# Antibody substitutions against cinnamoyl ester hydrolase

The target is cinnamoyl ester hydrolase from Pseudomonadota: MTQRGRLYGCPVEFALDALGGKWKTVIIARIKQGPLRYSELRRMIPSLSDKMLTQRLADLVEIGFVVLETSPDGKGRYALTERGQDLAAALQALYDWGSVHGRAEGVRFRSDIEAAA

The starting antibody Fv, numbered sequentially along each chain: VH: QVQLVQSGSEVKKPGASVKVSCKASGYTFEDTNISWVRQAPGQGLEWMGWIQPVSGYTKYGNNLQGRVTVTTDTSTATAYMEVRSLTSDDTAVYYCARPPNIGFYDSLGVWGQGTLVTVSS VL: DVVMTQSPLSLPVTLGQPASISCRSSQSLVSRYSKADLNWFQQRPGQSPRRLIYKTSNRASGVPDRFSGSGSGTTFTLKISRVEAEDVGIYYCMQDLKYPYTFGQGTKVEIK

Predicted starting complex, target first:
Amino acid sequence: MTQRGRLYGCPVEFALDALGGKWKTVIIARIKQGPLRYSELRRMIPSLSDKMLTQRLADLVEIGFVVLETSPDGKGRYALTERGQDLAAALQALYDWGSVHGRAEGVRFRSDIEAAA
Amino acid sequence: QVQLVQSGSEVKKPGASVKVSCKASGYTFEDTNISWVRQAPGQGLEWMGWIQPVSGYTKYGNNLQGRVTVTTDTSTATAYMEVRSLTSDDTAVYYCARPPNIGFYDSLGVWGQGTLVTVSS
Amino acid sequence: DVVMTQSPLSLPVTLGQPASISCRSSQSLVSRYSKADLNWFQQRPGQSPRRLIYKTSNRASGVPDRFSGSGSGTTFTLKISRVEAEDVGIYYCMQDLKYPYTFGQGTKVEIK
Repeated sequence: MTQRGRLYGCPVEFALDALGGKWKTVIIARIKQGPLRYSELRRMIPSLSDKMLTQRLADLVEIGFVVLETSPDGKGRYALTERGQDLAAALQALYDWGSVHGRAEGVRFRSDIEAAA
Repeated sequence: QVQLVQSGSEVKKPGASVKVSCKASGYTFEDTNISWVRQAPGQGLEWMGWIQPVSGYTKYGNNLQGRVTVTTDTSTATAYMEVRSLTSDDTAVYYCARPPNIGFYDSLGVWGQGTLVTVSS
Repeated sequence: DVVMTQSPLSLPVTLGQPASISCRSSQSLVSRYSKADLNWFQQRPGQSPRRLIYKTSNRASGVPDRFSGSGSGTTFTLKISRVEAEDVGIYYCMQDLKYPYTFGQGTKVEIK
């Protein structure tokens, strides 16, 4: 479903709609570190099914956040577009806010558990 | 806890190669990039490049392109950095570093202890 | 390459007094949505660098609140509100917006 021409109550509503659906932000976070093949994304997110990964990548390509590129080695890799790079900066701001306020409320994050172990 | 532990100091002659190791623990090794940074005696910091362990993809800085190779061994959770054709200008402490968290930010928040490489005849 | 220029390069300070370090980039570090990708590191004598500030003004975990960062565009500042003996060392700014990532030349902070 395209978002072109839709009326939103505010710009934040549009941004949340673009990010909607489970796993999109996780996939963007992985690709932000560098271009990845499908199999590499699957390995990095083992709880994500093939069906779900395929659907979420299609969604991210359709809305213009991700592109499938041919690397010099001839393999296709998913990379962030310029639009996707812009979104990653916004997601980092949400991450930073969640880190401070979640911990202040006693929320635990996986990264905290792994670092303490 | 997240740790990066590097191999010990080395003394090399000009023209030789050096390979520094960086063993990671306390997290899933393939989750983050590993960067390498060096510091010549009395000098500032120079970013050398990074490697993405899951893919082997690399990005290098401009000054050592062609003489530096970074690699990983995921079975031992270890990153490696090799400098070939050493000169006295390569005398430095070499650091590995990674982002503090998996996220949308590539910051050097966790550092190894450094490895002194001395190149002298 | 983006050149990062720090001033002063040497900063003798008195314990308990404020200190300020400036960092200027040769290119704008404007992030489209948020604070610039400008970081500050501290290197105490004989130690590895330690991250103090990321994204211009965010303190890293475990960093005392006497450290603060500010700035935008091409000009950035690290402030220490009250210098303590443990703050001796060399401070570096670094940009991680454009490859290659680049550091300032360092500012050595010493107690008078």

All structures and binding effects here come from computation, not measurement.

## Round 1

Does heavy N33S hurt or help predicted binding to the target?

It hurts. In CDR-H1, heavy N33 hydrogen-bonds with target Q33, using both its side chain and its backbone. The serine variant has no reliable pose, so its contacts are unknown, though serine may be too short to reach the target backbone.

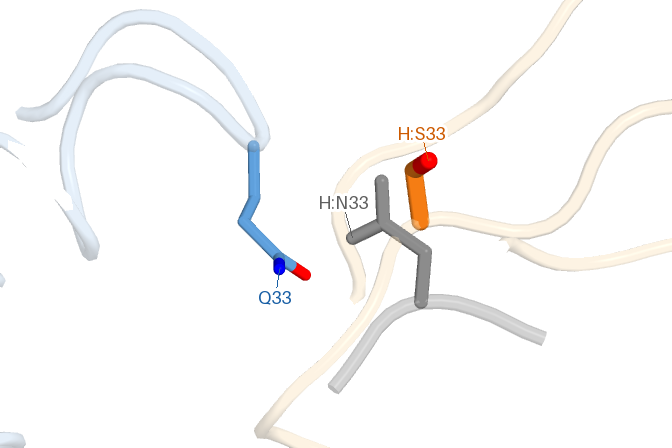
Heavy N33S beside target Q33, with the old side chain in gray, the new one in orange and the target in blue. Throughout, dashed lines are the polar contacts of just the one model drawn; the text follows the consensus of the predictions, so the two can differ.

## Round 2

Does heavy N33R favor or disfavor binding in the model?

It favors binding and becomes the parent. Arginine keeps the backbone hydrogen bond to target Q33, packs against that residue, and hydrogen-bonds to the backbones of both target K32 and Q33. Its long reach and multiple donors probably suit this stretch of main chain. CDR-H2 gains packing on target Q33, G34 and L36, while polar links to target R43 and a hydrogen bond from heavy D31 disappear.

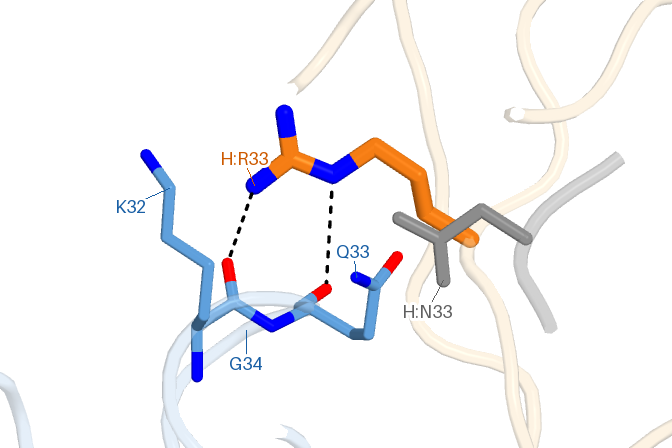
Heavy N33R with target K32, Q33 and G34.

## Round 3

Is the variant with heavy S55K, light R32L and light S34E a predicted improvement over the parent?

No, it is a large step backward, with no dependable pose. In the parent, heavy S55 in CDR-H2 hydrogen-bonds with target P35 and R77. In CDR-L1, light R32 forms a salt bridge with target E82 and packs on D86, while light S34 grazes target A89. Lysine near an arginine and the loss of positive charge near acids are both plausible liabilities, but neither is tested alone.

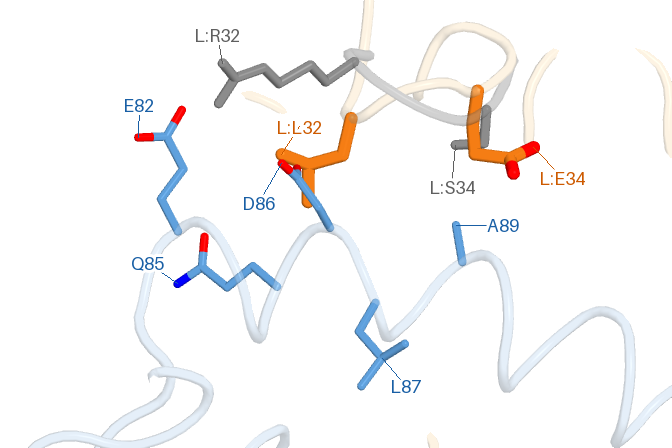
Light R32L and S34E, laid onto the parent's pose, near target E82, D86 and A89.

## Round 4

Do heavy Y27F, T28V and T32L together improve or worsen modelled binding?

They improve it, and all three CDR-H1 substitutions carry forward. Heavy T28 only brushes target E114, whereas valine packs against it. Heavy position 27 trades a faint contact with target E114 for one with A115, and heavy position 32 still just touches target Q33. Heavy I102 also gains packing on Q33. A more hydrophobic loop may settle better here, although no single substitution can take the credit.

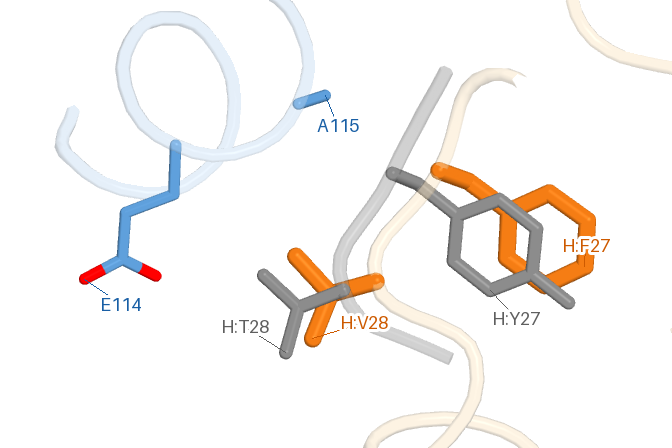
Heavy T28V and Y27F beside target E114 and A115.

## Round 5

Is the heavy F104R variant predicted to bind worse than the parent?

Yes, worse. Heavy F104 in CDR-H3 nestles among target I28, A29, A88, L91, Q92 and Y95. Arginine keeps only Y95 from that set, adding a salt bridge to target D96 and a backbone hydrogen bond to K32. Heavy D106 also loses its salt bridge with target K32. The new polar contacts apparently cannot repay the loss of a ring in a largely hydrophobic pocket.

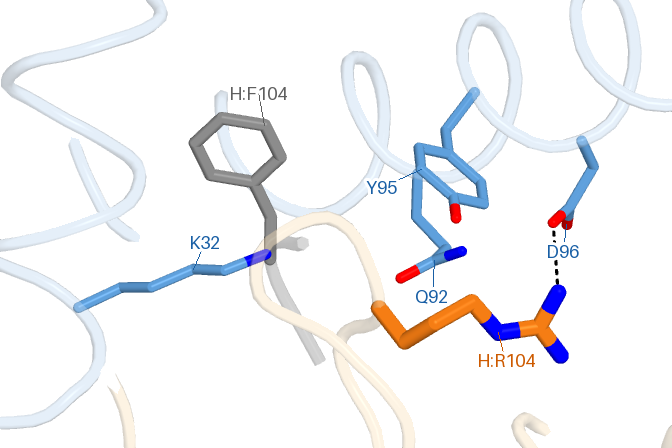
Heavy F104R, with the parent laid onto the new pose, near target K32, Q92, Y95 and D96.

## Round 6

Does the heavy R33H variant retain less predicted affinity than the parent?

Yes, it retains less. Histidine still hydrogen-bonds with target Q33, but it loses arginine's packing there and its side-chain bonds to the backbones of target K32 and Q33. As with serine and asparagine, a shorter side chain seems unable to span both.

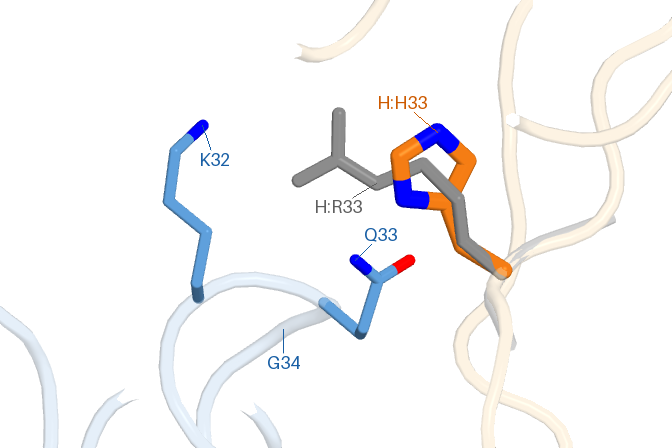
Heavy R33H with target K32, Q33 and G34.

## Round 7

Is heavy N101S expected to hurt or help binding?

Neither, and the parent stays. Heavy N101 in CDR-H3 packs on target Y95, which serine hardly reaches, while heavy F104 picks up target T25. The asparagine's contact appears dispensable when another small polar residue takes its place.

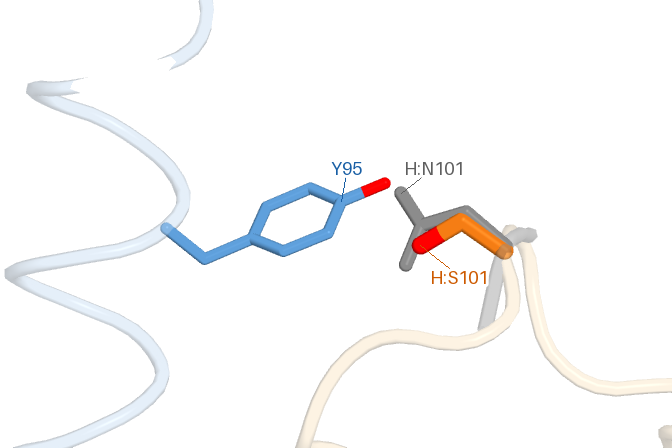
Heavy N101S beside target Y95.

## Round 8

Does the prediction for heavy N101L favor or disfavor binding?

It disfavors binding. Leucine leaves target Y95 and merely skims S111. Neighboring heavy I102 gains a backbone hydrogen bond to target Y95 but stops packing on Q33. Since serine also gives up most of the Y95 contact without penalty, the likelier problem is that a larger hydrophobic residue shifts the loop.

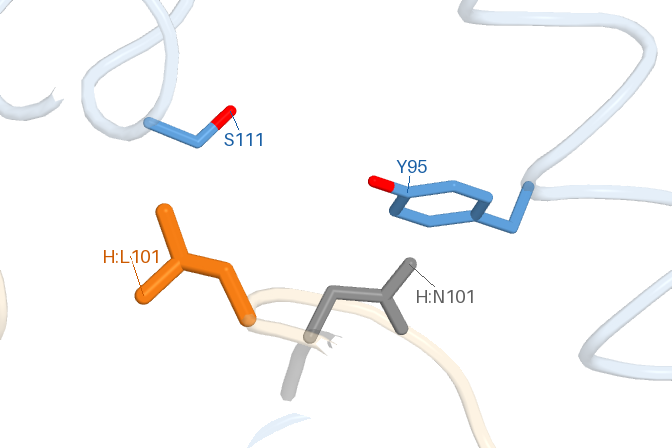
Heavy N101L with target Y95 and S111.

## Round 9

Is the heavy I102Y variant an improvement on the parent in computed binding?

Yes, and it becomes the new parent. Isoleucine packs on target A29 and Q33, whereas tyrosine lies against target S111. Elsewhere, heavy D31 gains packing on target R30 and heavy Y105 gains a hydrogen bond to target D96, although heavy F104 loses target Y95. The benefit may come from this wider resettling as much as from the new ring.

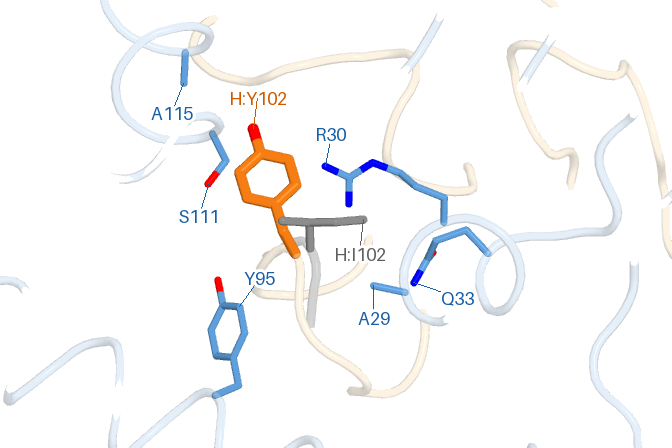
Heavy I102Y among target A29, R30, Q33 and S111.

## Round 10

Does heavy Y57R improve or worsen predicted binding?

It worsens it greatly. Heavy Y57 in CDR-H2 packs on target P35 and S71, and the arginine variant finds no trustworthy pose. Aromatic rings pack well on proline, so losing that fit is a plausible cause, as is adding positive charge near target R77.

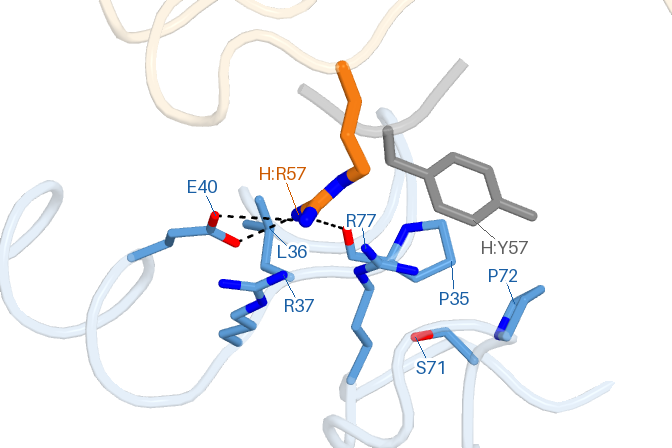
Heavy Y57R near target P35, S71 and R77.

## Round 11

Is the heavy F27Y variant worse than the parent in modelled binding?

No, they are comparable, and phenylalanine stays. It only grazes target A115, and tyrosine makes no lasting contact. Heavy F104 regains target Y95, while contacts with target L36, D86 and D96 drop out elsewhere. This reversal suggests that Y27F contributes little to the gain in round 4.

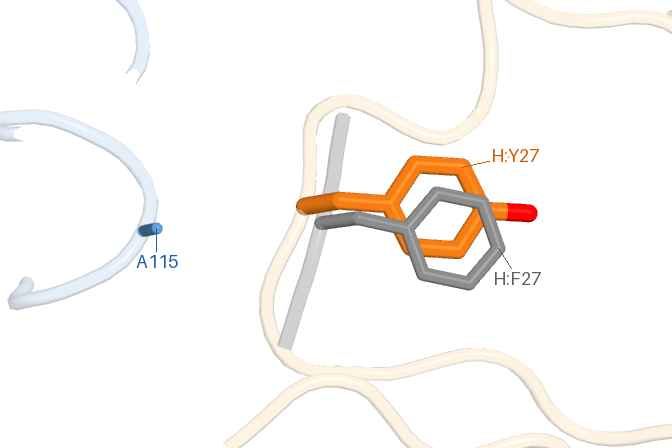
Heavy F27Y beside target A115.

## Round 12

With heavy N101L, F104Y and Y105R, is the variant expected to retain less affinity than the parent?

Yes, far less. Heavy Y105 packs on target Q92 and hydrogen-bonds with both Q92 and D96, but arginine only brushes target K32. Tyrosine at heavy 104 keeps most of the pocket contacts, exchanging target I28 for K32, and leucine at heavy 101 scarcely touches target Y95. Losing the heavy Y105 contacts looks costly, but N101L is already unfavorable alone, so the blame cannot be apportioned.

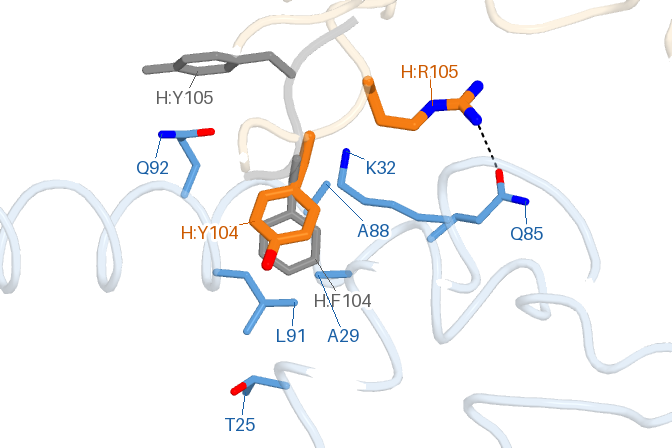
Heavy F104Y and Y105R near target K32, A88, L91 and Q92.

## Round 13

Do heavy R33N, heavy V54Y and light R32H hurt or help computed binding?

They hurt badly, leaving no credible pose. In the parent, heavy R33 grips the target backbone at K32 and Q33, heavy V54 packs on target L36, E40 and M44, and light R32 pairs with target D86. R33N undoes an earlier gain. Tyrosine may also crowd the valine's site, and mostly neutral histidine is a weak partner for an acid, but these effects cannot be separated.

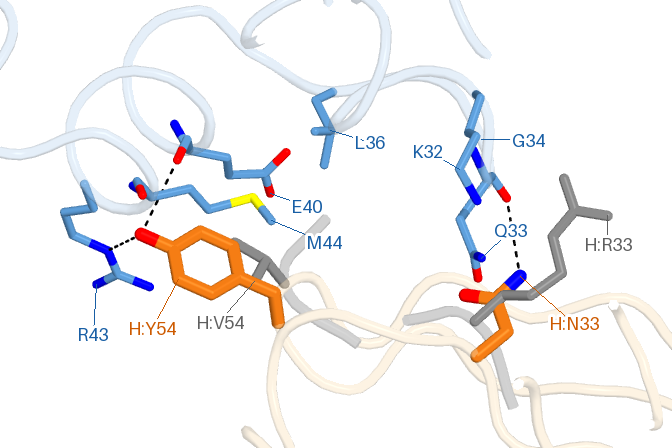
Heavy V54Y and R33N near target K32, Q33, L36, E40 and M44.

## Round 14

Do heavy G26A, Q52D and Y57W favor or disfavor predicted binding?

They strongly disfavor it, and the pose is uncertain. In the parent, heavy G26 just touches target A115, heavy Q52 packs along target Q33, G34 and L36, and heavy Y57 rests on target P35 and S71. A shorter, charged aspartate or a bulkier tryptophan could spoil this fit, though the contacts cannot identify the cause.

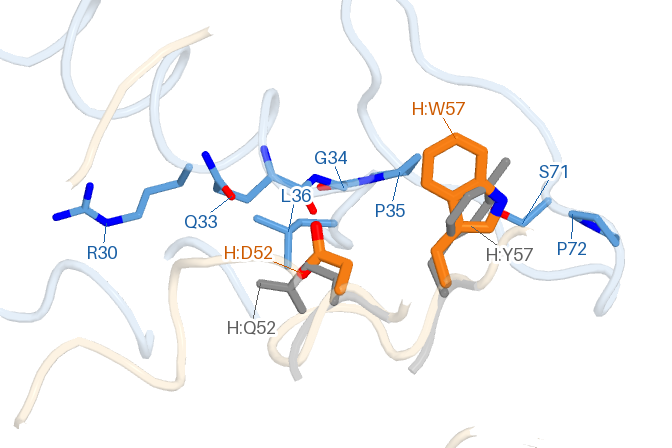
Heavy Y57W and Q52D, laid onto the parent's pose, near target Q33, G34, P35, L36 and S71.

## Round 15

Does the model rate the variant with heavy F27D, heavy V28Y and light S34L as an improvement over the parent?

No, it falls far behind. Heavy V28 packs on target E114 and A115, while tyrosine keeps E114 and adds packing and a hydrogen bond with target R110. Heavy D27 grazes target E114 instead of A115, and light L34 loses serine's faint contact with target A89. Heavy Y105 loses its bond to target D96 but gains packing nearby. These mixed changes hardly explain so large a drop, although an acid at heavy 27 might repel E114 or destabilize its own loop.

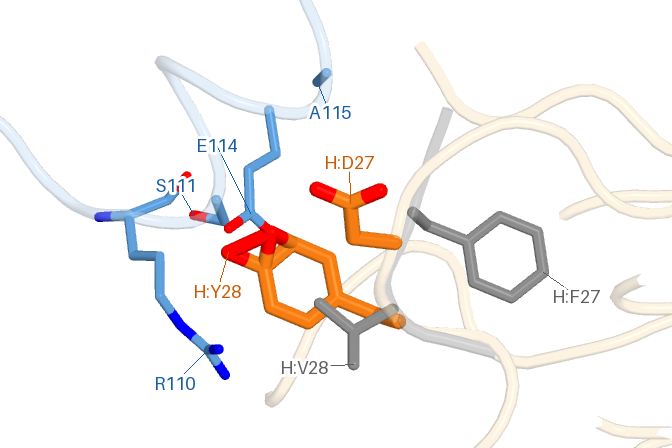
Heavy V28Y and F27D near target R110, E114 and A115.

## Round 16

Do heavy E30I, N101F and F104H improve or worsen expected binding?

They worsen it sharply. Heavy E30 barely reaches target M44, while isoleucine packs on both R43 and M44. However, phenylalanine at heavy 101 moves from target Y95 to S111, and histidine at heavy 104 abandons the pocket for target K32. CDR-H2 also loses contacts with target P35 and L36. The vacated pocket echoes round 5 and is a likely contributor, though it is not isolated here.

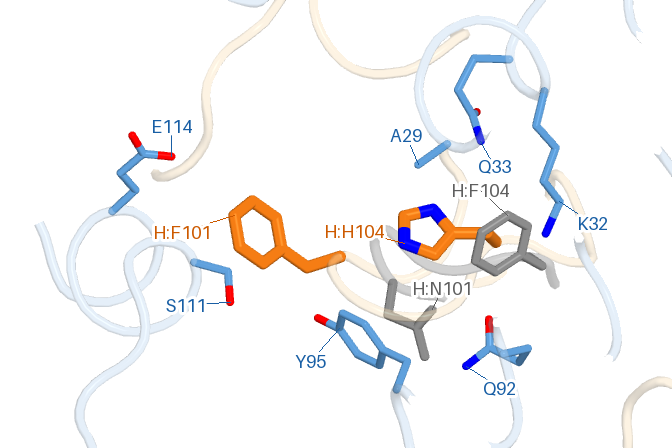
Heavy F104H and N101F near target K32, Q92, Y95 and S111.

## What the target wants

The best design is the parent from round 9, carrying heavy Y27F, T28V, T32L, N33R and I102Y: VH: QVQLVQSGSEVKKPGASVKVSCKASGFVFEDLRISWVRQAPGQGLEWMGWIQPVSGYTKYGNNLQGRVTVTTDTSTATAYMEVRSLTSDDTAVYYCARPPNYGFYDSLGVWGQGTLVTVSS VL: DVVMTQSPLSLPVTLGQPASISCRSSQSLVSRYSKADLNWFQQRPGQSPRRLIYKTSNRASGVPDRFSGSGSGTTFTLKISRVEAEDVGIYYCMQDLKYPYTFGQGTKVEIK

It has a confidently modelled interface and is predicted to bind far better than the starting antibody.

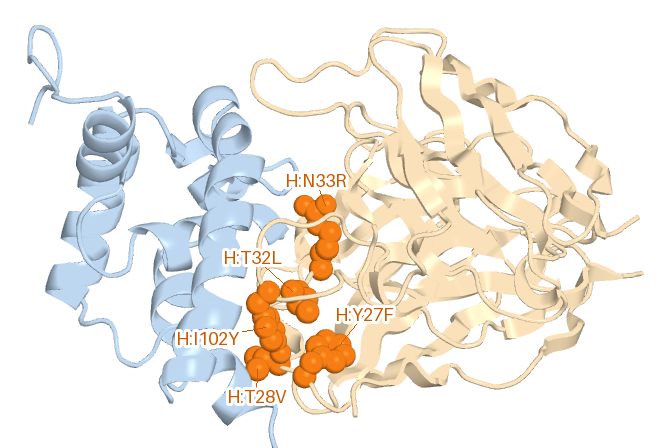
The final complex, with the target in pale blue, the binder in pale orange and the substituted side chains as orange spheres.

The predictions favor a hydrophobic ring at heavy 104, filling the pocket around target I28, A29, A88 and L91, and arginine at heavy 33, reaching the backbone of target K32 and Q33. They prefer tyrosine to isoleucine at heavy 102, tyrosine to arginine at heavy 57, and a small polar residue at heavy 101. Either phenylalanine or tyrosine serves at heavy 27.

Other preferences rest on grouped substitutions and are less certain. These include hydrophobic residues at heavy 28 and 32, the compact heavy Q52, V54 and S55 along target G34 to L36, heavy Y105 against target Q92 and D96, and a positive light R32 beside target D86.

The predictions argue against shortening heavy 33, putting a large hydrophobic residue at heavy 101, or trading the ring at heavy 57 or 104 for a positive charge, even where that buys a salt bridge.